Substitutions in an antibody Fv against an archaeal nucleotidyltransferase domain

The target is an archaeal polymerase beta nucleotidyltransferase domain-containing protein, possibly just one domain of it. The modelled site spans several helices and an adjoining strand, mixing hydrophobic and charged side chains.

Target sequence: MNREIEQLTKHFLGHLEQTKFFSKIEFVILYGSSLSSYHLDDSDIDLCLYIDGEKKTLSNIRLELLTIFNENLDIQIFQLLPLYVQIEVLKGKVLYVKDEDRIYEIANETIDEFEEFYPFYLEYINR

Starting Fv: VH: QVQLVQSGAEVKKPGASVKVSCKASGYRFLMYNIHWVRQAPGQGLEWMGYIDSILGYTSYHQNFKDRVTMTRDTSISTAYMELSRLRSDDTAVYYCARSDGAFDPYGRFDIWGQGTTVTVSS VL: DIVMSQSPSSLSASVGDRVTITCKSSQSLLYTYFNINDLAWYQQKPGKSPKLLIYWASTRESGVPDRFSGSGSGTDFTLTISSLQPEDFATYYCQQYYDGITFGQGTKLEIK

Computed backbone of the complex, before any changes:
């Protein structure tokens, strides 16, 4: 992770600590091309949060965060993402975790769903 | 018991290819990445690359990028490393290892295979 | 690549000695927000695969004896064996996992 990305993510995490929903955040993960050292293009830094709550509430939180951090940050909420993207997020770099047991629970549940879905996904993309 | 069991020793001639297998047991294969590390006789450890178990995404070290192919078969919890266009300086013990810390493509290696000796000689 | 330099390359010691091995990285391995260093230490005996001893610079892996400890932060790291036992004669490697994977060249610990 290059130094510039590290500073931006540190700033973002510091602001998260000030929000009223911080206690509901289970993890923050950096994923996608942001993990490479070639951060020379104009693409946003991809961050994914897992926040306990109902989907409507999570959508509102995401919009609020994008309003504050719209420069260079692409902020996603794990529970709002398609399953295939959720799997890619889980292979990213964990920047914050509240409870290690909980994050492994989430990972196992997500992989369980993916294993059930994967045969149908293969059939879909091969149509 | 958590373990990685590798295929047996290989003797090859220069220009050939070798494919080493690494079978995982005792843990959920999809939760971890598999890395490949080699060690020439009397030398240190050299990282070759890794494969993501779920999606099969790979990242190879520059020194091997044009000659190495890493694959996996999730139905039998097995990873593979194939090295082509072998040279005498590819003689080494080849290890597979899983990365601890599930969510980091790079991590510490808490479980290692027993190693596979590949000897390349004319 | 992040270069990992170990020192010394070899040393001789007696059972009961306190031994230190150092490892220096070409750039910081510290995630300052979490105060975590992406550094591990491995022990390798002849004919065997490496065994993880320490990760996050100072956290002992399960089953590793208390006499093994890691310290340091940023670019400078130390593995200490507080009272050397006969089974500790081996080669020791540091490893960074901050960006890619690189190993130090190894430190061979021999019986005096």
């Amino acid at each position: 992770m290059n130094r510039e990305i590290e500073q931006l993510t540190k700033h973002f995490l510091g602001h998260l600590e000030q929000t009223k929903f911080f206690s509901k955040i289970e993890f923050v993960i950096l994923y996608g091309s942001s993990l490479s050292s070639y951060h020379l293009d104009d693409s946003d830094i991809d961050l994914c949060l897992y926040i306990d709550g109902e989907k409507k509430t999570l959508s509102n939180i995401r919009l609020e965060l994008l309003t504050i951090f719209n420069e260079n940050l692409d902020i996603q909420i794990f529970q709002l993402l398609p399953l295939y993207v959720q799997i890619e997020v889980l292979k990213g770099k964990v920047l914050y975790v509240k409870d290690e047991d909980r994050i492994y629970e989430i990972a196992n549940e997500t992989i369980d769903e993916f294993e059930e879905f994967y045969p149908f996904y293969l059939e879909y993309i091969n149509r | 018991q958590v373990q990685l069991v590798q295929s047996g020793a290989e003797v090859k001639k220069p220009g050939a290819s070798v494919k080493v297998s690494c079978k995982a047991s005792g843990y959920r294969f999809l939760m971890y990445n598999i890395h490949w590390v080699r060690q020439a006789p009397g030398q240190g450890l050299e990282w070759m690359g890794y494969i993501d178990s779920i999606l099969g995404y790979t990242s190879y070290h520059q020194n091997f990028k044009d000659r190495v192919t890493m694959t996996r078969d999730t139905s039998i919890s097995t990873a593979y490393m194939e090295l082509s266009r072998l040279r005498s300086d590819d003689t080494a013990v080849y290890y597979c290892a899983r990365s601890d810390g599930a969510f980091d493509p790079y991590g510490r290696f808490d479980i290692w295979g027993q190693g596979t000796t590949v000897t390349v000689s004319s | 690549d992040i270069v990992m330099s170990q020192s010394p390359s070899s040393l001789s010691a007696s059972v009961g000695d306190r031994v230190t091995i150092t490892c220096k990285s070409s750039q910081s391995l510290l995630y300052t927000y979490f105060n975590i260093n992406d550094l591990a230490w491995y022990q390798q005996k002849p004919g065997k695969s490496p065994k993880l001893l320490i990760y996050w610079a100072s956290t002992r892996e399960s089953g590793v004896p208390d006499r093994f400890s890691g310290s340091g932060s940023g670019t400078d790291f130390t593995l200490t064996i507080s009272s050397l036992q006969p089974e500790d004669f081996a080669t020791y490697y540091c490893q960074q996992y901050y960006d890619g994977i690189t190993f130090g060249q190894g430190t061979k610990l021999e019986i005096k």

Every structure and effect here is computed rather than measured, with outcomes reflecting how favorably a predicted interface is rated. Numbering is sequential along each chain. Binder residues carry VH or VL, and residues without either belong to the target. Each mutant is made from, and compared with, the best design so far, called the template.

1. What does VH D104G do? It is predicted to diminish binding. In the template, this CDR-H3 aspartate forms a salt bridge with K93 and a backbone hydrogen bond with G92. The mutant cannot be placed reliably, but glycine removes the charge and adds flexibility, either of which could matter in this template.

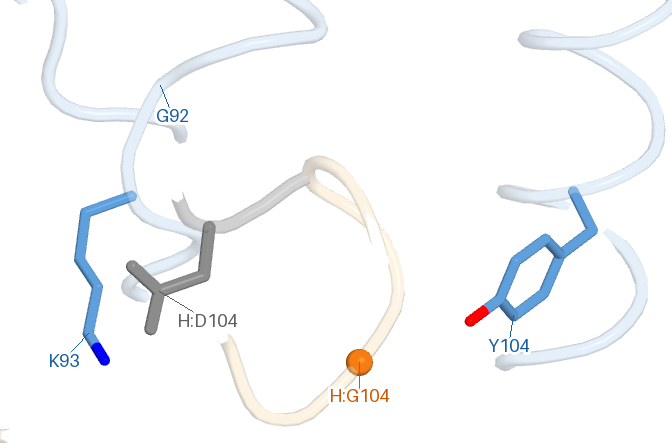
VH D104G, overlaid on the template's pose, is shown by G92, K93 and Y104, with the old side chain gray, the new residue orange and target residues blue. Dashes in these pictures mark polar contacts in a single prediction; some don't hold up in repeat predictions, and the text doesn't count them.

2. How does the neighboring VH P105T fare? It comes out behind in the prediction. Proline rests against G92, whereas the threonine mutant has no dependable docking position. The proline ring may help hold CDR-H3 in shape.

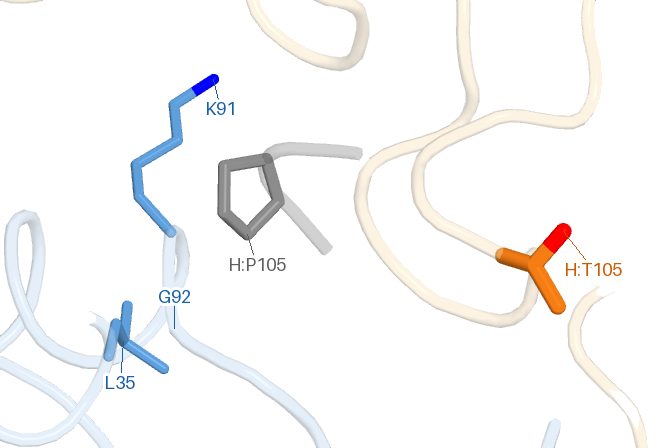
VH P105T is overlaid on the template's pose beside L35, K91 and G92.

3. What follows from adding a hydroxyl with VL F34Y? The modelled interface deteriorates. Phenylalanine lies against strand residues L95 and Y96. Tyrosine's contacts are uncertain, but a hydroxyl extending the rigid ring may be hard to accommodate there.

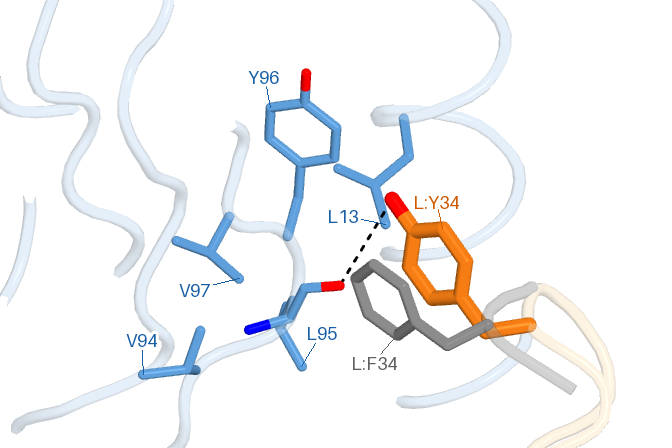
VL F34Y appears with L13 and V94 through V97.

4. What happens with VL Y33R? The mutant is predicted to bind far more weakly. Tyrosine touches L13 and E17 and hydrogen-bonds to the latter. Although arginine could in principle pair with E17, no convincing arrangement emerges, suggesting that a flexible cation cannot stand in for this ring.

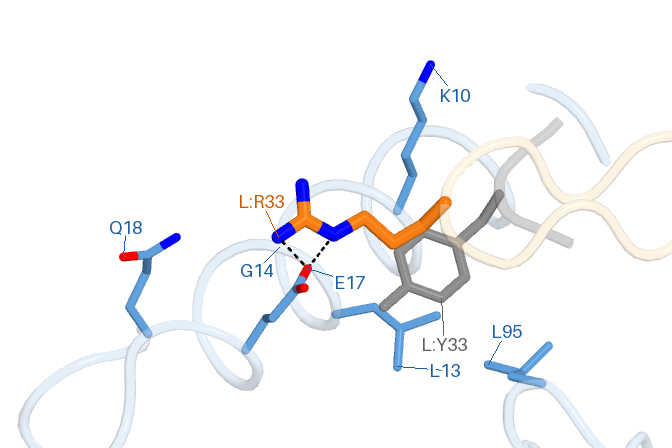
VL Y33R is shown near K10, L13, E17 and L95.

5. What is the effect of VL Y31D? It is predicted to boost binding greatly, and the mutant becomes the template. Tyrosine lay against M1 and K93; aspartate instead forms a salt bridge with K93, which loses its bridge to VL D38. Nearby, VL T32 gains hydrogen bonds to E6 and K10, and VL Y33 leaves E17 to bond with T9. A small acid probably both complements the lysine and lets CDR-L1 settle against the first helix.

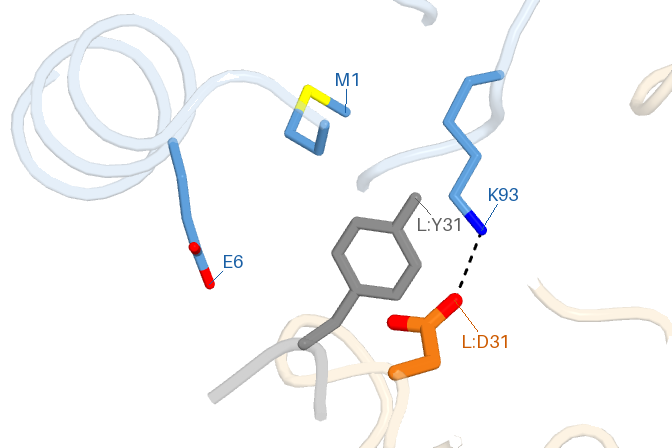
VL Y31D is drawn with M1, E6 and K93.

6. How does a larger ring, VL Y33W, compare? It comes out far behind in the prediction. The tyrosine now nestles among M1, E6, T9, K10, L13 and L95, hydrogen-bonding to T9. Tryptophan may be too bulky for this niche, though the mutant's structure is too uncertain to confirm that.

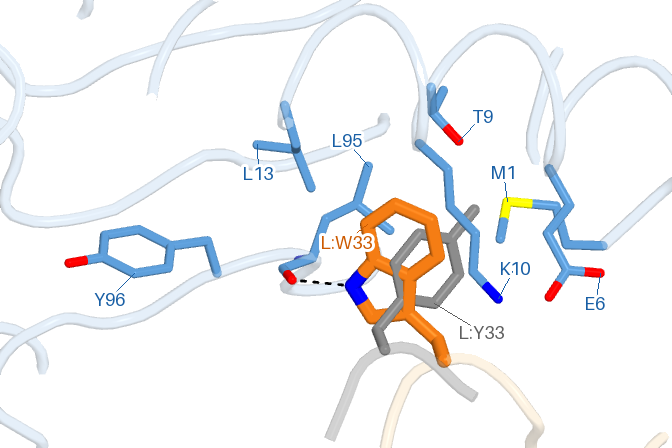
VL Y33W appears among M1, E6, T9, K10, L13 and L95.

7. Does VH F103I change anything? Predicted binding stays about the same. Isoleucine keeps the backbone hydrogen bond to L90 and contact with V94, I103 and Y104, while giving up packing against L90 and A107. A smaller hydrophobic side chain apparently suffices on this patch. The template keeps phenylalanine.

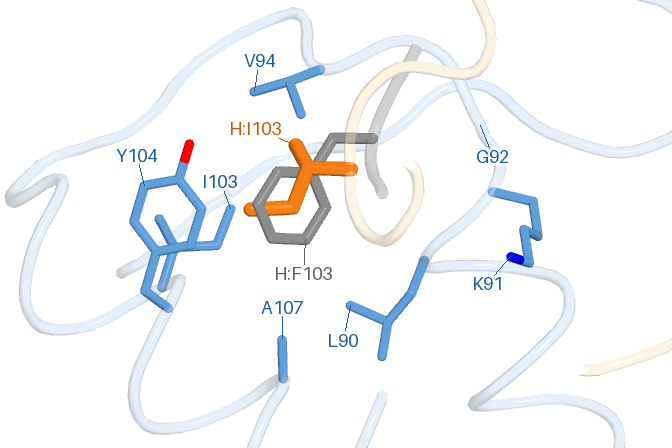
VH F103I is shown with L90, V94, I103, Y104 and A107.

8. What about the polar substitution VL F34Q? It comes out level in the prediction and is not retained. Phenylalanine's packing along V94 through V97 gives way to a hydrogen bond with the V94 backbone. The amide's bond may offset the lost hydrophobic contact.

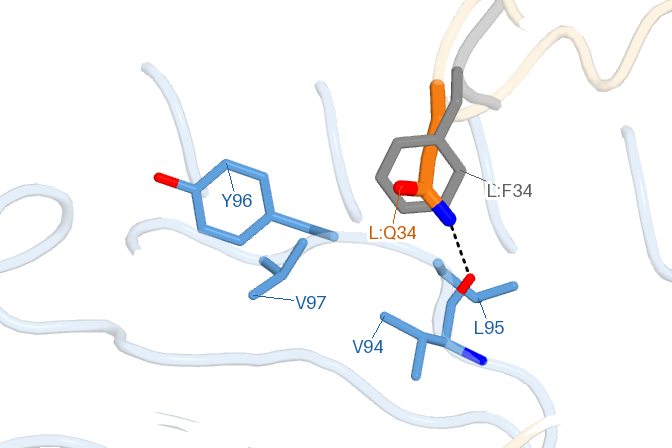
VL F34Q lies beside V94, L95, Y96 and V97.

9. Where does VH A102L lead? The modelled interface improves, and leucine joins the template. Alanine made a backbone hydrogen bond with K91, whereas leucine reaches L90 and I111. K91 now bonds with the backbones of VH G101 and VH D104, so the loop seems to gain hydrophobic contact without sacrificing polar attachment.

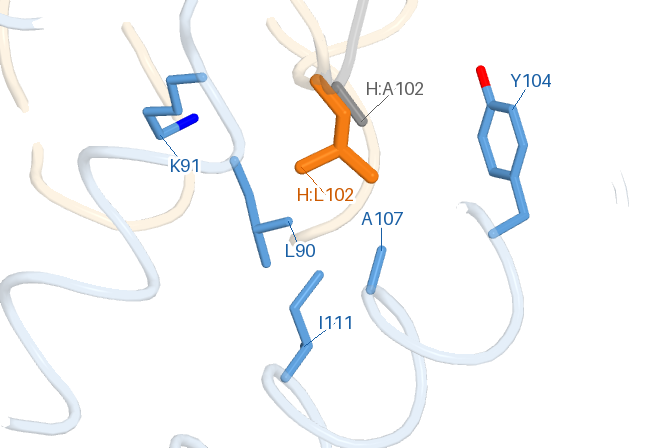
VH A102L is drawn with L90, K91, Y104, A107 and I111.

10. What does removing a hydroxyl with VL Y33F do? It is predicted to diminish binding. Phenylalanine occupies much the same niche and gains a backbone hydrogen bond to E6, but the bond to T9 disappears. That points to a useful role for the hydroxyl, although VH contacts also shift.

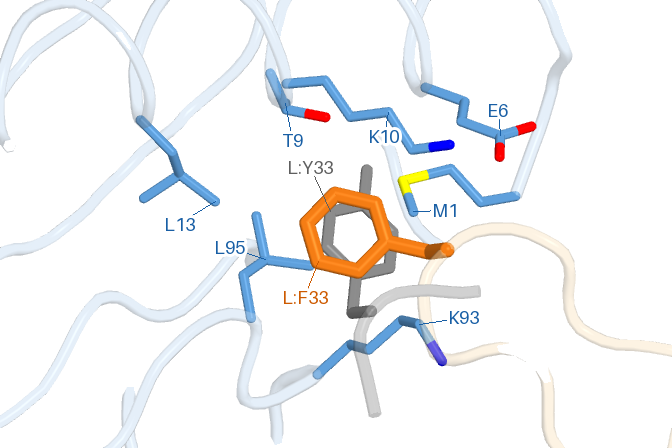
VL Y33F appears among M1, E6, T9, K10, L13 and L95.

11. How does the charge reversal VH D100K turn out? The mutant is predicted to bind more weakly. Aspartate hydrogen-bonds to Y104, which lysine only grazes, and several VH contacts with K91 are lost as others form. Lysine's inability to accept a hydrogen bond from the tyrosine is a plausible cause.

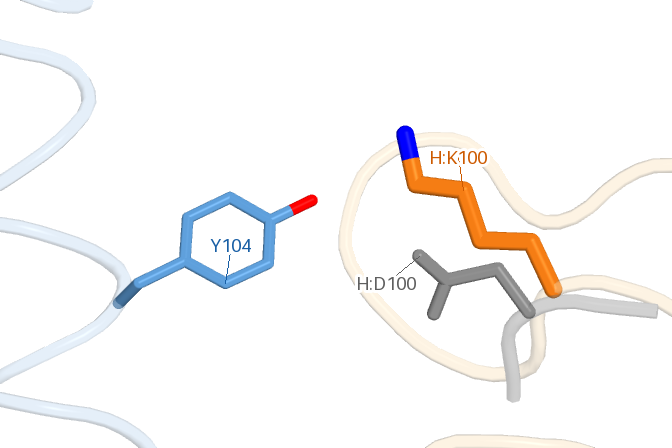
VH D100K is shown beside Y104.

12. What comes of neutralizing a charge with VL D99N? The prediction is essentially unchanged, and the template stands. This CDR-L3 aspartate only brushes S37, and asparagine has no consistent target partner, so the position appears peripheral.

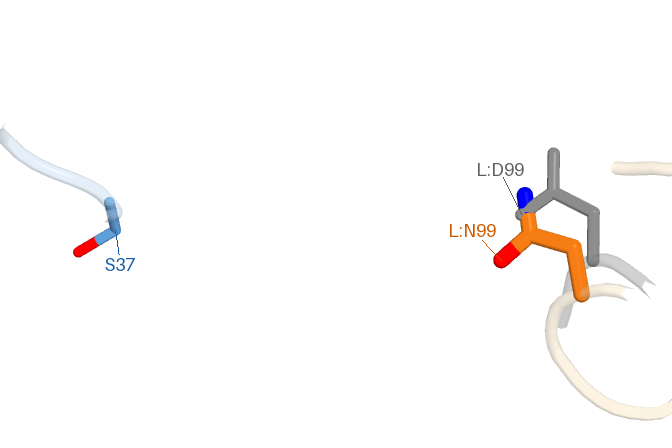
VL D99N is drawn near S37.

13. What does VH R28F do to the interface? The modelled interface deteriorates sharply. Arginine forms salt bridges with D112 and E115, hydrogen-bonds to N108 and lies along I111. Phenylalanine can supply none of those polar interactions with this acidic helix face, which probably explains why the mutant finds no reliable placement.

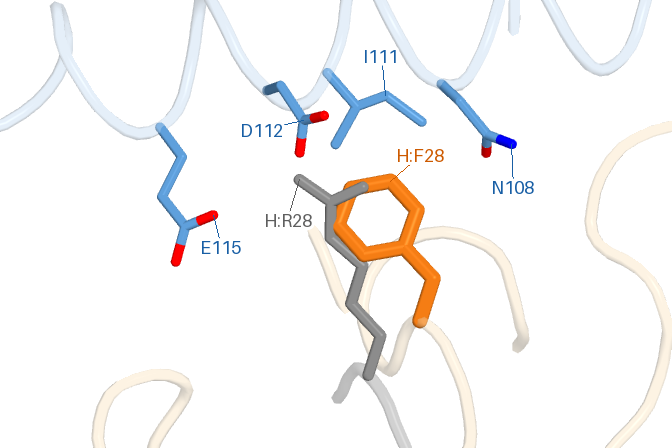
VH R28F appears with N108, I111, D112 and E115.

14. How does VL F34L compare? It comes out ahead in the prediction and is carried forward. Leucine only skims V94 through V97, where phenylalanine packed, so local contacts do not explain the gain. Elsewhere, VH N33 bonds to K91, VH R28 bonds to the N108 backbone, and VH L102 trades I111 for A107. The smaller side chain may let the Fv seat differently, though glutamine brought no such gain.

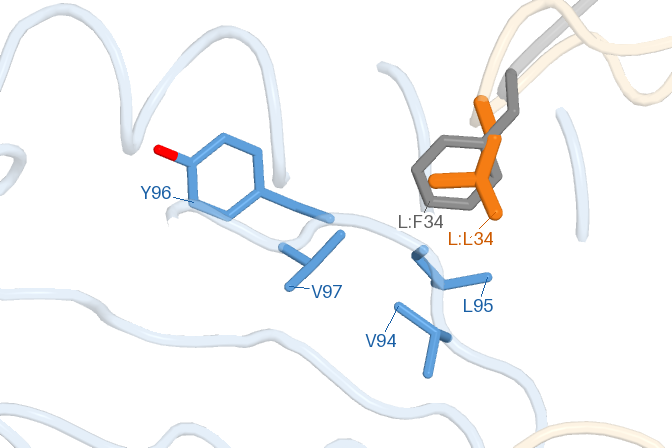
VL F34L lies beside V94, L95, Y96 and V97.

15. What results from the shortening VH I54V? Predicted binding holds roughly steady, and isoleucine stays. Valine still touches I87 and F114 and exchanges I111 for K91. Either branched hydrophobic side chain seems to suit this surface.

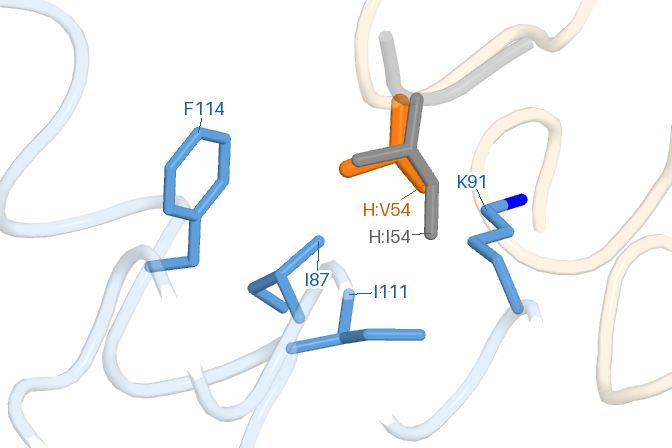
VH I54V is shown with I87, K91, I111 and F114.

16. What about adding a side chain with VH G101L? The modelled interface is about as good as before, and glycine remains. Glycine lies at the fringe of L90 and K91. Leucine presses against K91, but the VH N33 hydrogen bond to that lysine is lost, perhaps cancelling the benefit.

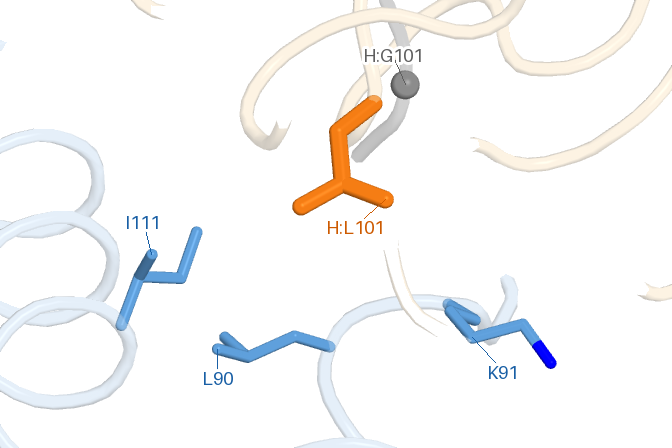
VH G101L is drawn with L90, K91 and I111.

17. What does VH D104G do in the present template? This time it comes out about even in the prediction, and it is not adopted. The aspartate now makes only glancing contact with G92 and K93, while glycine forms a backbone hydrogen bond with G92. With VL D31 pairing with K93, the VH charge has probably become dispensable, so the same substitution costs less than it did in the starting design.

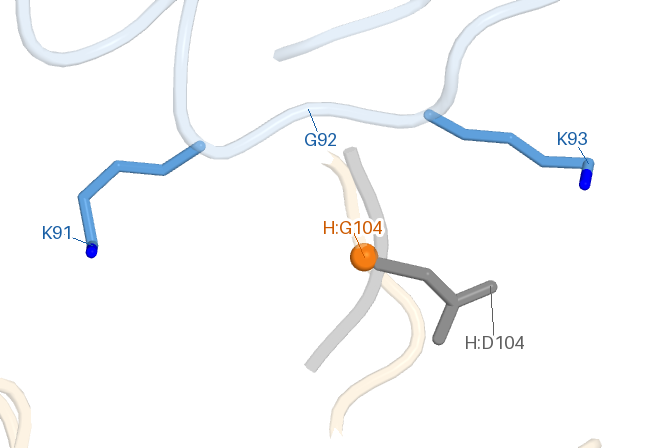
VH D104G appears with K91, G92 and K93.

The best design overall is mutant 14, which combines VL Y31D, VH A102L and VL F34L and is predicted to bind far more tightly than the starting Fv.

Final Fv: VH: QVQLVQSGAEVKKPGASVKVSCKASGYRFLMYNIHWVRQAPGQGLEWMGYIDSILGYTSYHQNFKDRVTMTRDTSISTAYMELSRLRSDDTAVYYCARSDGLFDPYGRFDIWGQGTTVTVSS VL: DIVMSQSPSSLSASVGDRVTITCKSSQSLLDTYLNINDLAWYQQKPGKSPKLLIYWASTRESGVPDRFSGSGSGTDFTLTISSLQPEDFATYYCQQYYDGITFGQGTKLEIK

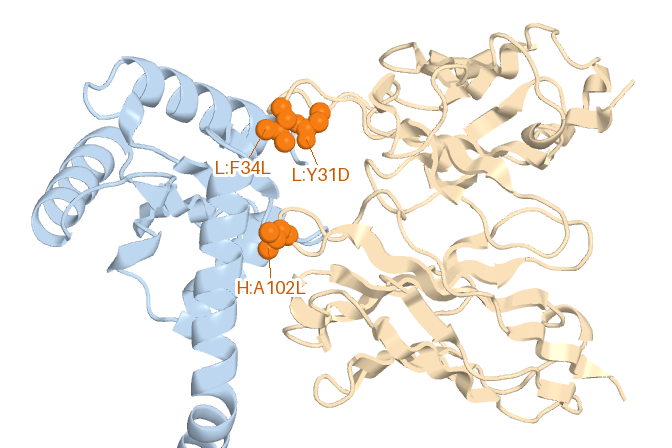
The final complex shows the target in pale blue, the binder in pale orange and side chains differing from the start as orange spheres.

What does this target want from a binder? The predictions favor complementary charges: arginine at VH 28 for D112 and E115, and aspartate at VL 31 for K93. They also favor aspartate at VH 100 to hydrogen-bond with Y104, and tyrosine at VL 33 to fill the niche by the first helix and bond with T9. VH D52 pairs with K91 in the model, though it was never varied.

Among hydrophobic positions, the predictions favor leucine at VH 102 against L90, Y104 and A107, and leucine at VL 34 beside the strand. VH 103 and VH 54 tolerate somewhat smaller hydrophobic side chains.

Substitutions to avoid, according to the predictions, are phenylalanine at VH 28, lysine at VH 100, tyrosine at VL 34, and arginine, tryptophan or phenylalanine at VL 33. Threonine at VH 105 is disfavored in the starting design, and the aspartate at VH 104 appears worth keeping whenever it forms the salt bridge to K93.